# Side-chain changes in a nanobody against a leucine-rich repeat protein

The target is a leucine-rich repeat protein from Flavobacterium psychrophilum, and the sequence used may be one domain of it. The site comprises a β-strand, a short helix bearing aromatic residues, and the neighbouring loops.

Target sequence: MKKLLFLILIPFLGIAQDFTANRINYTITSSTAPFTVKVARNANFTGAAEIPETVAYNSENYAVTAIGESAFEHCNNLTSVTIPNSVTTIGDYFFSDCTG

Starting nanobody (VHH): EVQLVESGGGVVQPGGSLRLSCAASGFTSSSDEQAWYRQAAGIERELIAAILPNGALVYVDSVKGRFTISRDNSENTMYLQMNSLRAEDTGLYYCARLHPEFDEDGRLLRIPRSWGQGTLVTVSS

Predicted starting complex, target first:
């Protein structure tokens, strides 16, 4: 491994950034095939959260495979969530502080 | 201690309906998250529906429109009404209580630490 390890890691950190699509925040979990994202933190989300199976970002389709910890934080106005079948990692961490 | 007891499983034909019940004791269901999970053969338990303390409903897409989660707080009982059942709905259905816990960063997390014994649903023609 060359000195470029830090530079390679820096692009990885940049690639793992959050983005928003249709009111839902995502974090890239794989920027190489198979391209995947997790649902990131969505504080104070209002209404129905319909999480798609795939989301487009920078001309690439990402599979939504996980629901991140605290995905719906301070969720007093959240009325429903639909989770796509592509989500394989919901684990033990799904909602936080929904009483506001 | 916390106890969860599922009932209502059975054998049903495709297109049929079943209503599952989860009777809880040792906590007040109105203040906690409760959820239904299912486990098909050879697969880990998967979340299928949940009800949050604020009343918000969670469904996985494969059951949305067919299954309805509800809760009767006066009887401390959660229900899962399952309509239009399909062969892929076959499995062992568990109810769970999600416990609020803080991680090392102080974030509030919901952990399924209390489980029932499961009730078997078989959908076959």
């Amino acid at each position: 491994m060359k000195k470029l390890l830090f530079l390679i890691l820096i692009p990885f950190l940049g690639i793992a950034q959050d983005f928003t699509a249709n009111r839902i925040n995502y974090t890239i979990t794989s920027s190489t095939a198979p391209f995947t994202v997790k649902v990131a933190r969505n504080a104070n989300f209002t209404g129905a959260a319909e999480i798609p199976e795939t989301v487009a970002y920078n001309s690439e389709n990402y599979a939504v495979t996980a629901i991140g910890e605290s995905a719906f934080e301070h969720c007093n106005n959240l009325t429903s969530v639909t989770i796509p079948n592509s989500v394989t990692t919901i684990g033990d961490y799904f909602f936080s502080d929904c009483t506001g | 201690e916390v106890q969860l007891v599922e009932s209502g499983g059975g054998v049903v034909q495709p297109g049929g309906s079943l209503r599952l019940s989860c009777a809880a004791s040792g906590f007040t269901s109105s203040s906690d998250e409760q959820a239904w999970y299912r486990q098909a053969a050879g697969i880990e338990r998967e979340l299928i529906a949940a009800i949050l303390p604020n009343g918000a409903l969670v469904y996985v897409d494969s059951v949305k429109g067919r299954f309805t989660i509800s809760r009767d707080n006066s009887e401390n009982t959660m229900y899962l009404q399952m309509n239009s059942l399909r062969a892929e709905d076959t499995g062992l259905y568990y109810c769970a209580r999600l416990h609020p816990e803080f991680d090392e960063d102080g974030r509030l997390l919901r952990i399924p630490r209390s489980w029932g014994q499961g009730t078997l649903v078989t959908v076959s023609s």

Numbering is sequential along each chain rather than following an antibody scheme. All structures and binding outcomes here are computed, not measured.

Initially, binder L57 and Y59 in CDR2 pair backbone to backbone with target T79, V81 and I83, while CDR3 lies against target D92, Y93 and F95. Each round changes the incumbent, the best binder design so far.

## Round 1. V58→F and L109→I

V58 in CDR2 rests against target V81, I83 and F95, and L109 in CDR3 against target Y93. The double variant is predicted to bind far less tightly than the incumbent and is dropped. No reliable complex emerges. Phenylalanine may crowd the strand pairing, but the two effects cannot be separated.

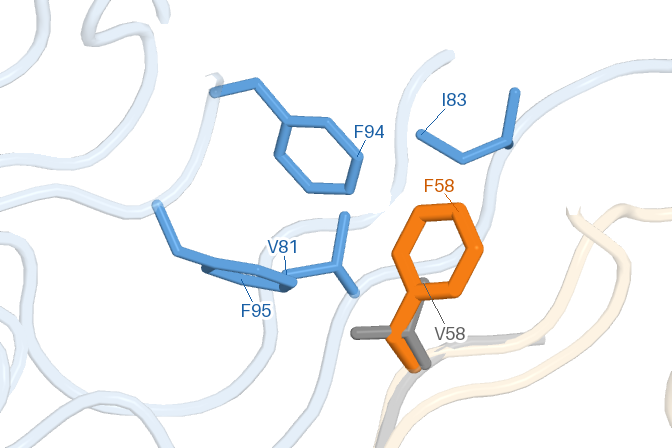
V58→F near target V81, I83, F94 and F95, with the old side chain gray, the new one orange and target residues blue. Each close-up shows one of several predicted models, with close polar atoms joined by dashes; the text follows the consensus of the predictions, so the two can differ.

## Round 2. P53→G

P53 in CDR2 has no consistent target contact. Swapping in glycine gives a weaker predicted binder, so proline stays. The variant cannot be placed reliably, perhaps because glycine loosens the loop in this sequence background.

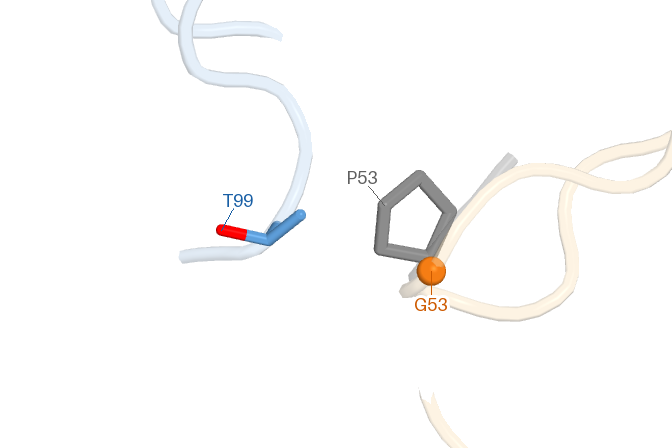
P53→G near target T99.

## Round 3. R110→H

R110 in CDR3 lies against target F95 and hydrogen-bonds to its backbone. For predicted binding, histidine is about neutral, and the incumbent stands. H110 only grazes target Y93 and F95, suggesting that the arginine's hydrogen bond contributes little.

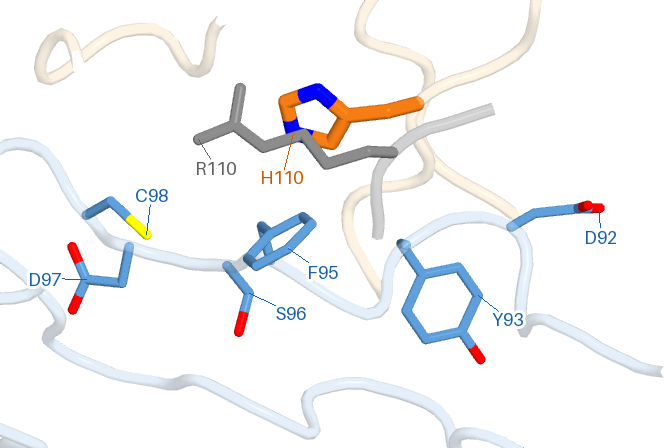
R110→H near target Y93, F95 and S96.

## Round 4. R110→W

The same arginine, still against target F95, becomes tryptophan. This change weakens modelled binding and is discarded. The binding mode is uncertain; since histidine is tolerated, the larger, rigid indole may be hard to accommodate.

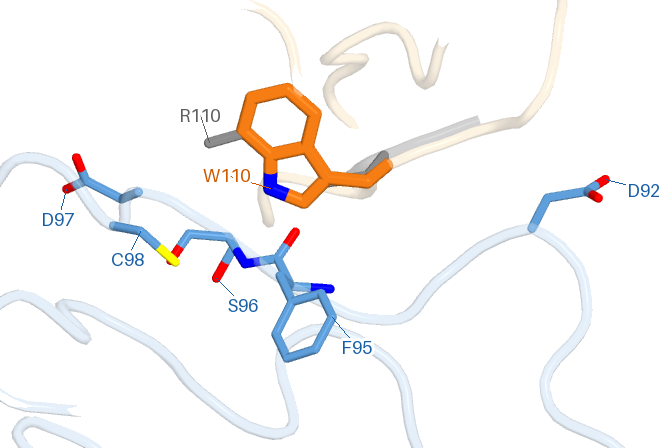
R110→W, laid onto the earlier design's pose, near target D92, F95 and S96.

## Round 5. V58→M

Methionine replaces the CDR2 valine that contacts target V81, I83 and F95. The model indicates severely impaired binding, and valine stays. No dependable pose results. Hydrophobicity alone seems insufficient where a short, β-branched residue suits the strand.

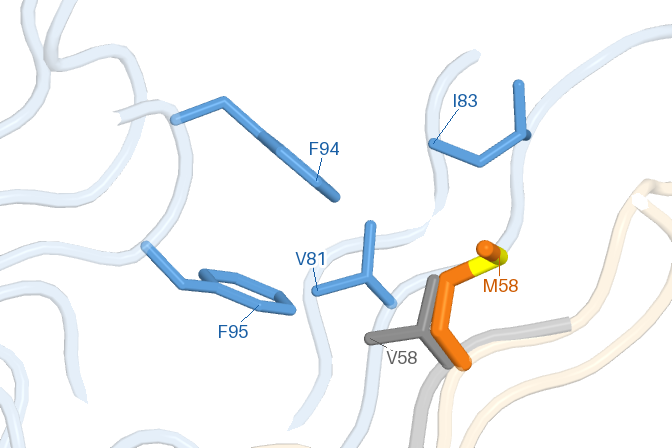
V58→M near target V81, I83, F94 and F95.

## Round 6. E33→P and F102→H

E33 in CDR1 brushes target F95, while F102 in CDR3 has no stable contact. This variant is predicted to bind more tightly than the incumbent and replaces it.

P33 makes no lasting contact, but H102 meets target Y93. Binder R107 gains a backbone hydrogen bond to that tyrosine and R110 reaches target D92, although binder N54, A56 and I111 lose some contact. Histidine may suit the partly polar tyrosine, and removing a charge beside target F95 may also help; neither change is tested alone.

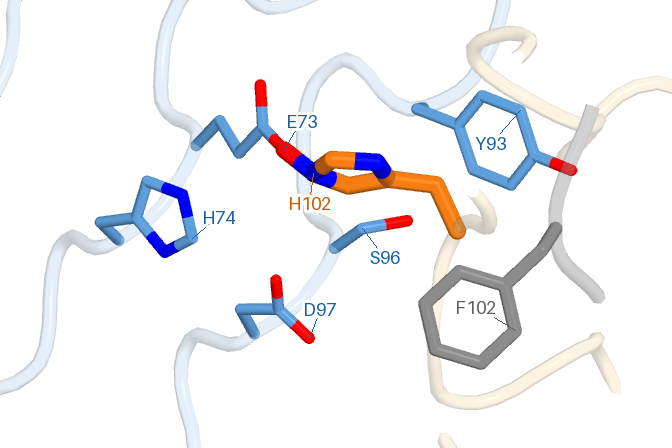
F102→H near target E73, Y93 and S96, with the old binder laid onto the new pose.

## Round 7. L52→F and R110→S

L52 in CDR2 contacts target F95, and R110 in CDR3 now forms a salt bridge with target D92. With both swapped, the nanobody is expected to be a far weaker binder, and neither is kept. No credible complex forms. Crowding by phenylalanine or loss of the charge pair could be responsible.

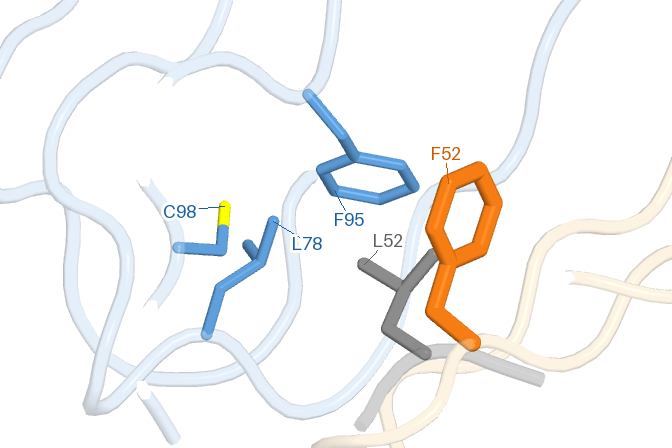
L52→F near target L78, F95 and C98.

## Round 8. D103→Y and G106→L

In CDR3, D103 has no regular partner and G106 skims target Y93. For computed binding the pair is detrimental, and it is dropped. L106 settles against target I83 and I90, while Y103 grazes target G91 and D92. The pose shifts, and binder N54 loses hydrogen bonds to target N76 and L78, so the new hydrophobic contact may come at CDR2's expense.

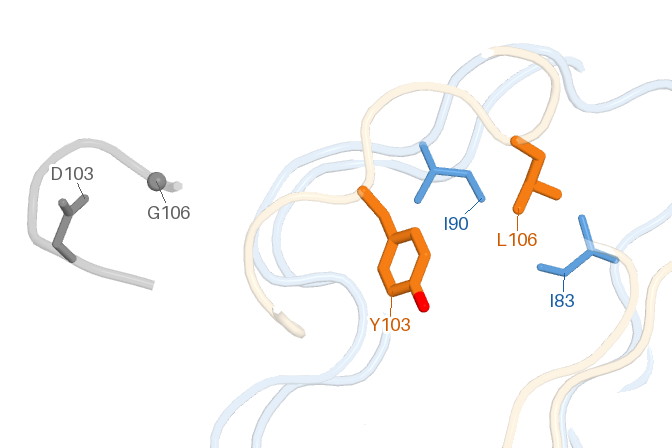
G106→L and D103→Y with target I83 and I90, the old binder laid onto the new pose.

## Round 9. P53→G

P53 in CDR2 now lightly touches target C98 and T99. Glycine strengthens predicted binding and is carried forward. Its own contacts remain marginal, but binder N54 regains a hydrogen bond to target C75 and A56 returns to target L78. Binder R107 trades its bond to target Y93 for a salt bridge with target E69. Given round 2, flexibility seems to help CDR2 settle only when P33, H102 or both are present.

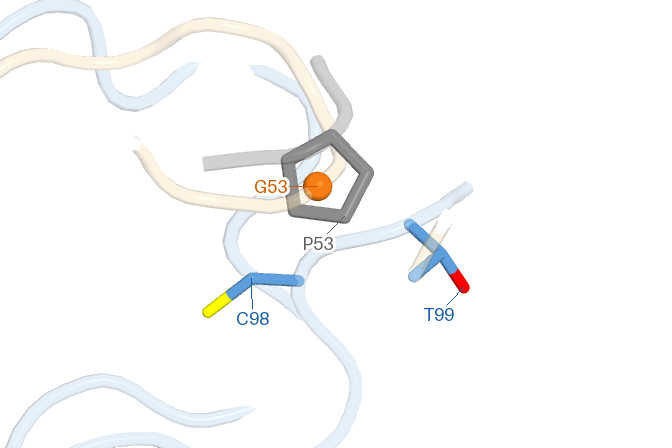
P53→G near target C98 and T99.

## Round 10. L109→K

L109 in CDR3 leans on target Y93. The model indicates improved binding with lysine, giving a new incumbent. K109 keeps that contact and adds a salt bridge to target D92, probably because its aliphatic stem can cover the ring while its amine reaches the acid. Binder L47 and L98 now meet target F95, and V58 moves from that residue to target F94.

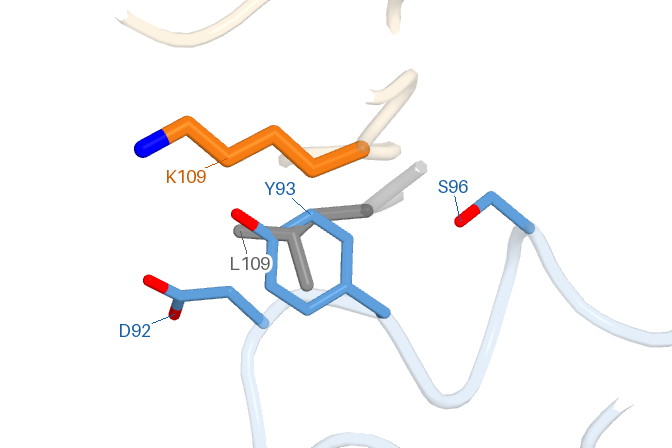
L109→K near target D92, Y93 and S96.

## Round 11. A56→Y

A56 in CDR2 sits against target L78 and T79. The tyrosine variant is predicted to bind far less tightly and is rejected. It has no well-defined pose, suggesting too little room for a ring beside the paired strands.

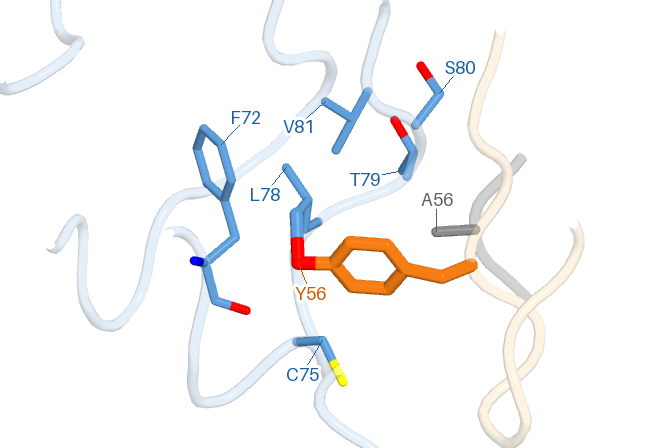
A56→Y near target L78, T79 and S80.

## Round 12. A56→T

The same alanine, against target L78 and T79, becomes threonine. The swap yields a weaker predicted binder, so alanine remains. T56 contacts target L78 and S80 and hydrogen-bonds to the L78 backbone, but binder N54 loses its bonds to target N76 and L78. Even modest bulk appears to displace this neighbour.

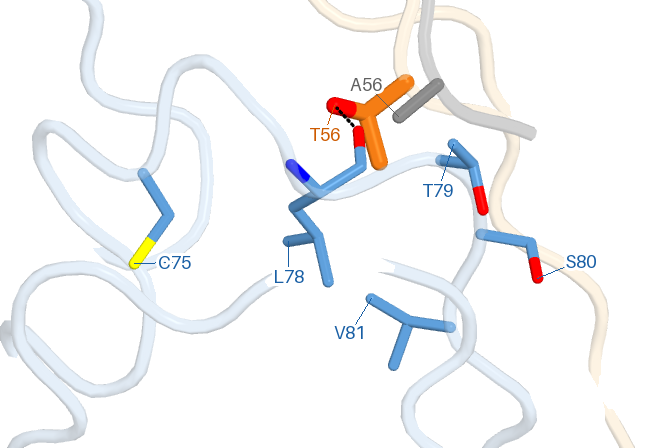
A56→T near target C75, L78 and S80.

## Round 13. N54→D

N54 in CDR2 hydrogen-bonds to the backbone of target C75, N76, L78 and C98. In terms of modelled binding, aspartate is highly detrimental and is not kept. D54 makes only glancing contact there. The likely reason is that an amide can donate hydrogen bonds to backbone carbonyls, whereas a carboxylate cannot.

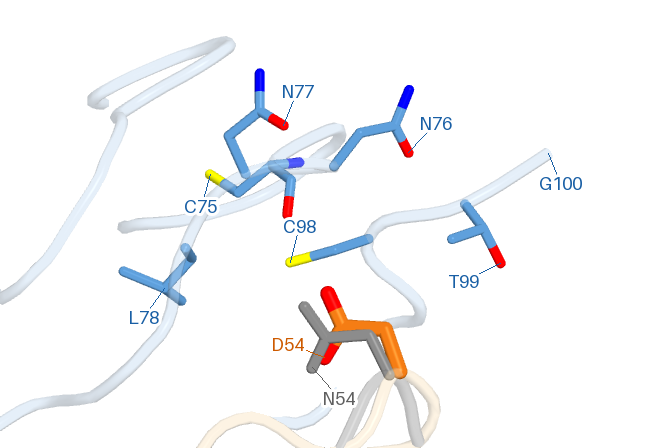
N54→D near target C75, N76, L78 and C98.

## Round 14. V58→N and R107→I

V58 in CDR2 touches target V81, I83 and F94. R107 in CDR3 hydrogen-bonds to target S70, lies on Y93 and forms a salt bridge with D97. Together the changes greatly weaken predicted binding and are discarded. No trustworthy pose remains; burying a polar amide, removing the arginine, or both may be the cause.

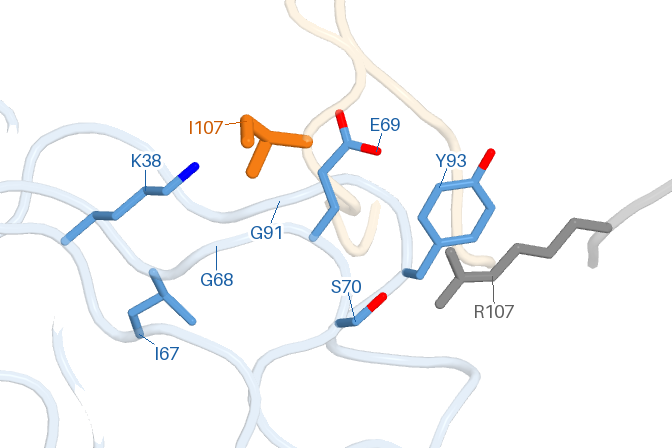
R107→I, laid onto the earlier design's pose, near target E69, S70 and Y93.

## Round 15. L52→A and K109→H

L52 in CDR2 contacts target F95 and C98, and K109 in CDR3 engages target D92 and Y93. The model reports sharply impaired binding, so the incumbent holds. A52 has no stable contact, and H109 retains only target Y93. Lost hydrophobic packing and the lost salt bridge may both contribute.

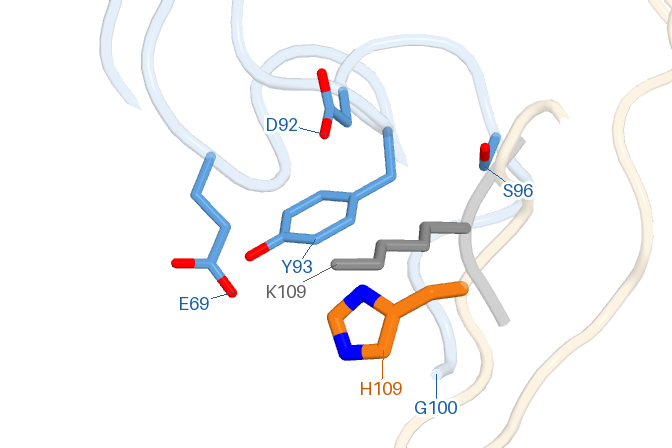
K109→H near target D92, Y93 and S96.

## Round 16. L108→N and R110→Y

In CDR3, L108 touches target S96 and bonds to it through the backbone, while R110 rests on target F95 and S96. The variant is expected to bind less tightly and is set aside. N108 merely brushes target Y93 and S96, Y110 keeps only target F95, and binder R107 loses its bridge to target D97. Either change could be unseating the loop.

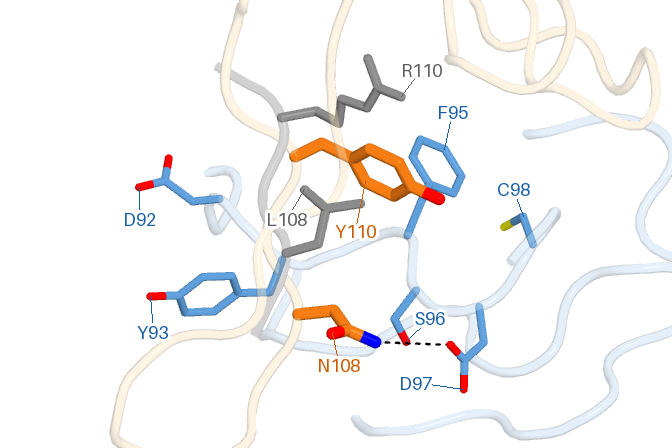
L108→N and R110→Y near target Y93, F95, S96 and D97.

## Round 17. R107→D

R107 in CDR3 engages target S70, Y93 and D97. Swapping in aspartate leaves a far weaker predicted binder, and arginine is retained. D107 finds no steady partner, the pose shifts, and binder L47 and L98 leave target F95. A short, negative side chain probably lacks the reach and is repelled by this acidic surface.

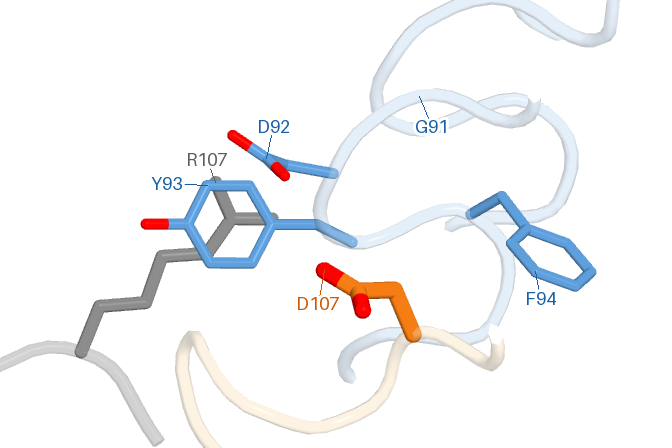
R107→D near target D92 and Y93, with the old binder laid onto the new pose.

## Best design

The best design comes from round 10 and carries E33→P, P53→G, F102→H and L109→K. It is predicted to bind far better than the start, with a confidently modelled interface.

Final sequence: EVQLVESGGGVVQPGGSLRLSCAASGFTSSSDPQAWYRQAAGIERELIAAILGNGALVYVDSVKGRFTISRDNSENTMYLQMNSLRAEDTGLYYCARLHPEHDEDGRLKRIPRSWGQGTLVTVSS

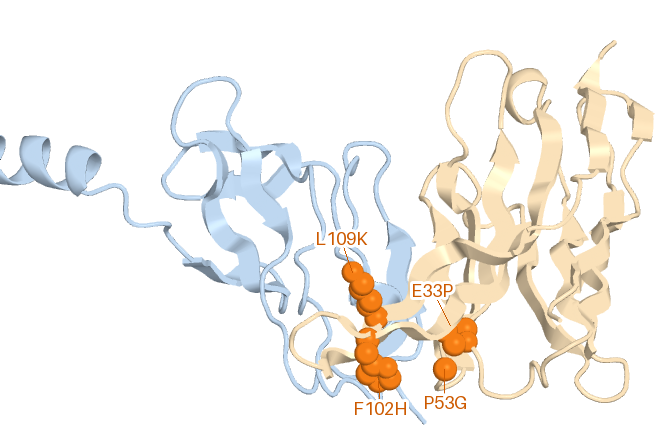
The final complex, with the target pale blue, the binder pale orange and side chains that differ from the start as orange spheres.

## What the target wants from a binder

The predictions favor a closely fitted CDR2, with binder L57, Y59 and framework D61 pairing along the backbone of target T79 to I83. Beside them, they prefer a hydrogen-bond-donating asparagine at binder position 54, a small alanine at 56 and a compact hydrophobic valine at 58. Binder L52, changed only in paired variants, joins L47 and L98 around target F95. Glycine at binder position 53 helps in one background and hurts in another.

In CDR3, they favor long, positive side chains at 107 and 109 that lie on target Y93 and reach target D97 and D92. Binder position 110 tolerates histidine in the starting background, but not tryptophan. The clearest things to avoid in the binder are negative charge at 54 or 107 and added bulk at 56 or 58.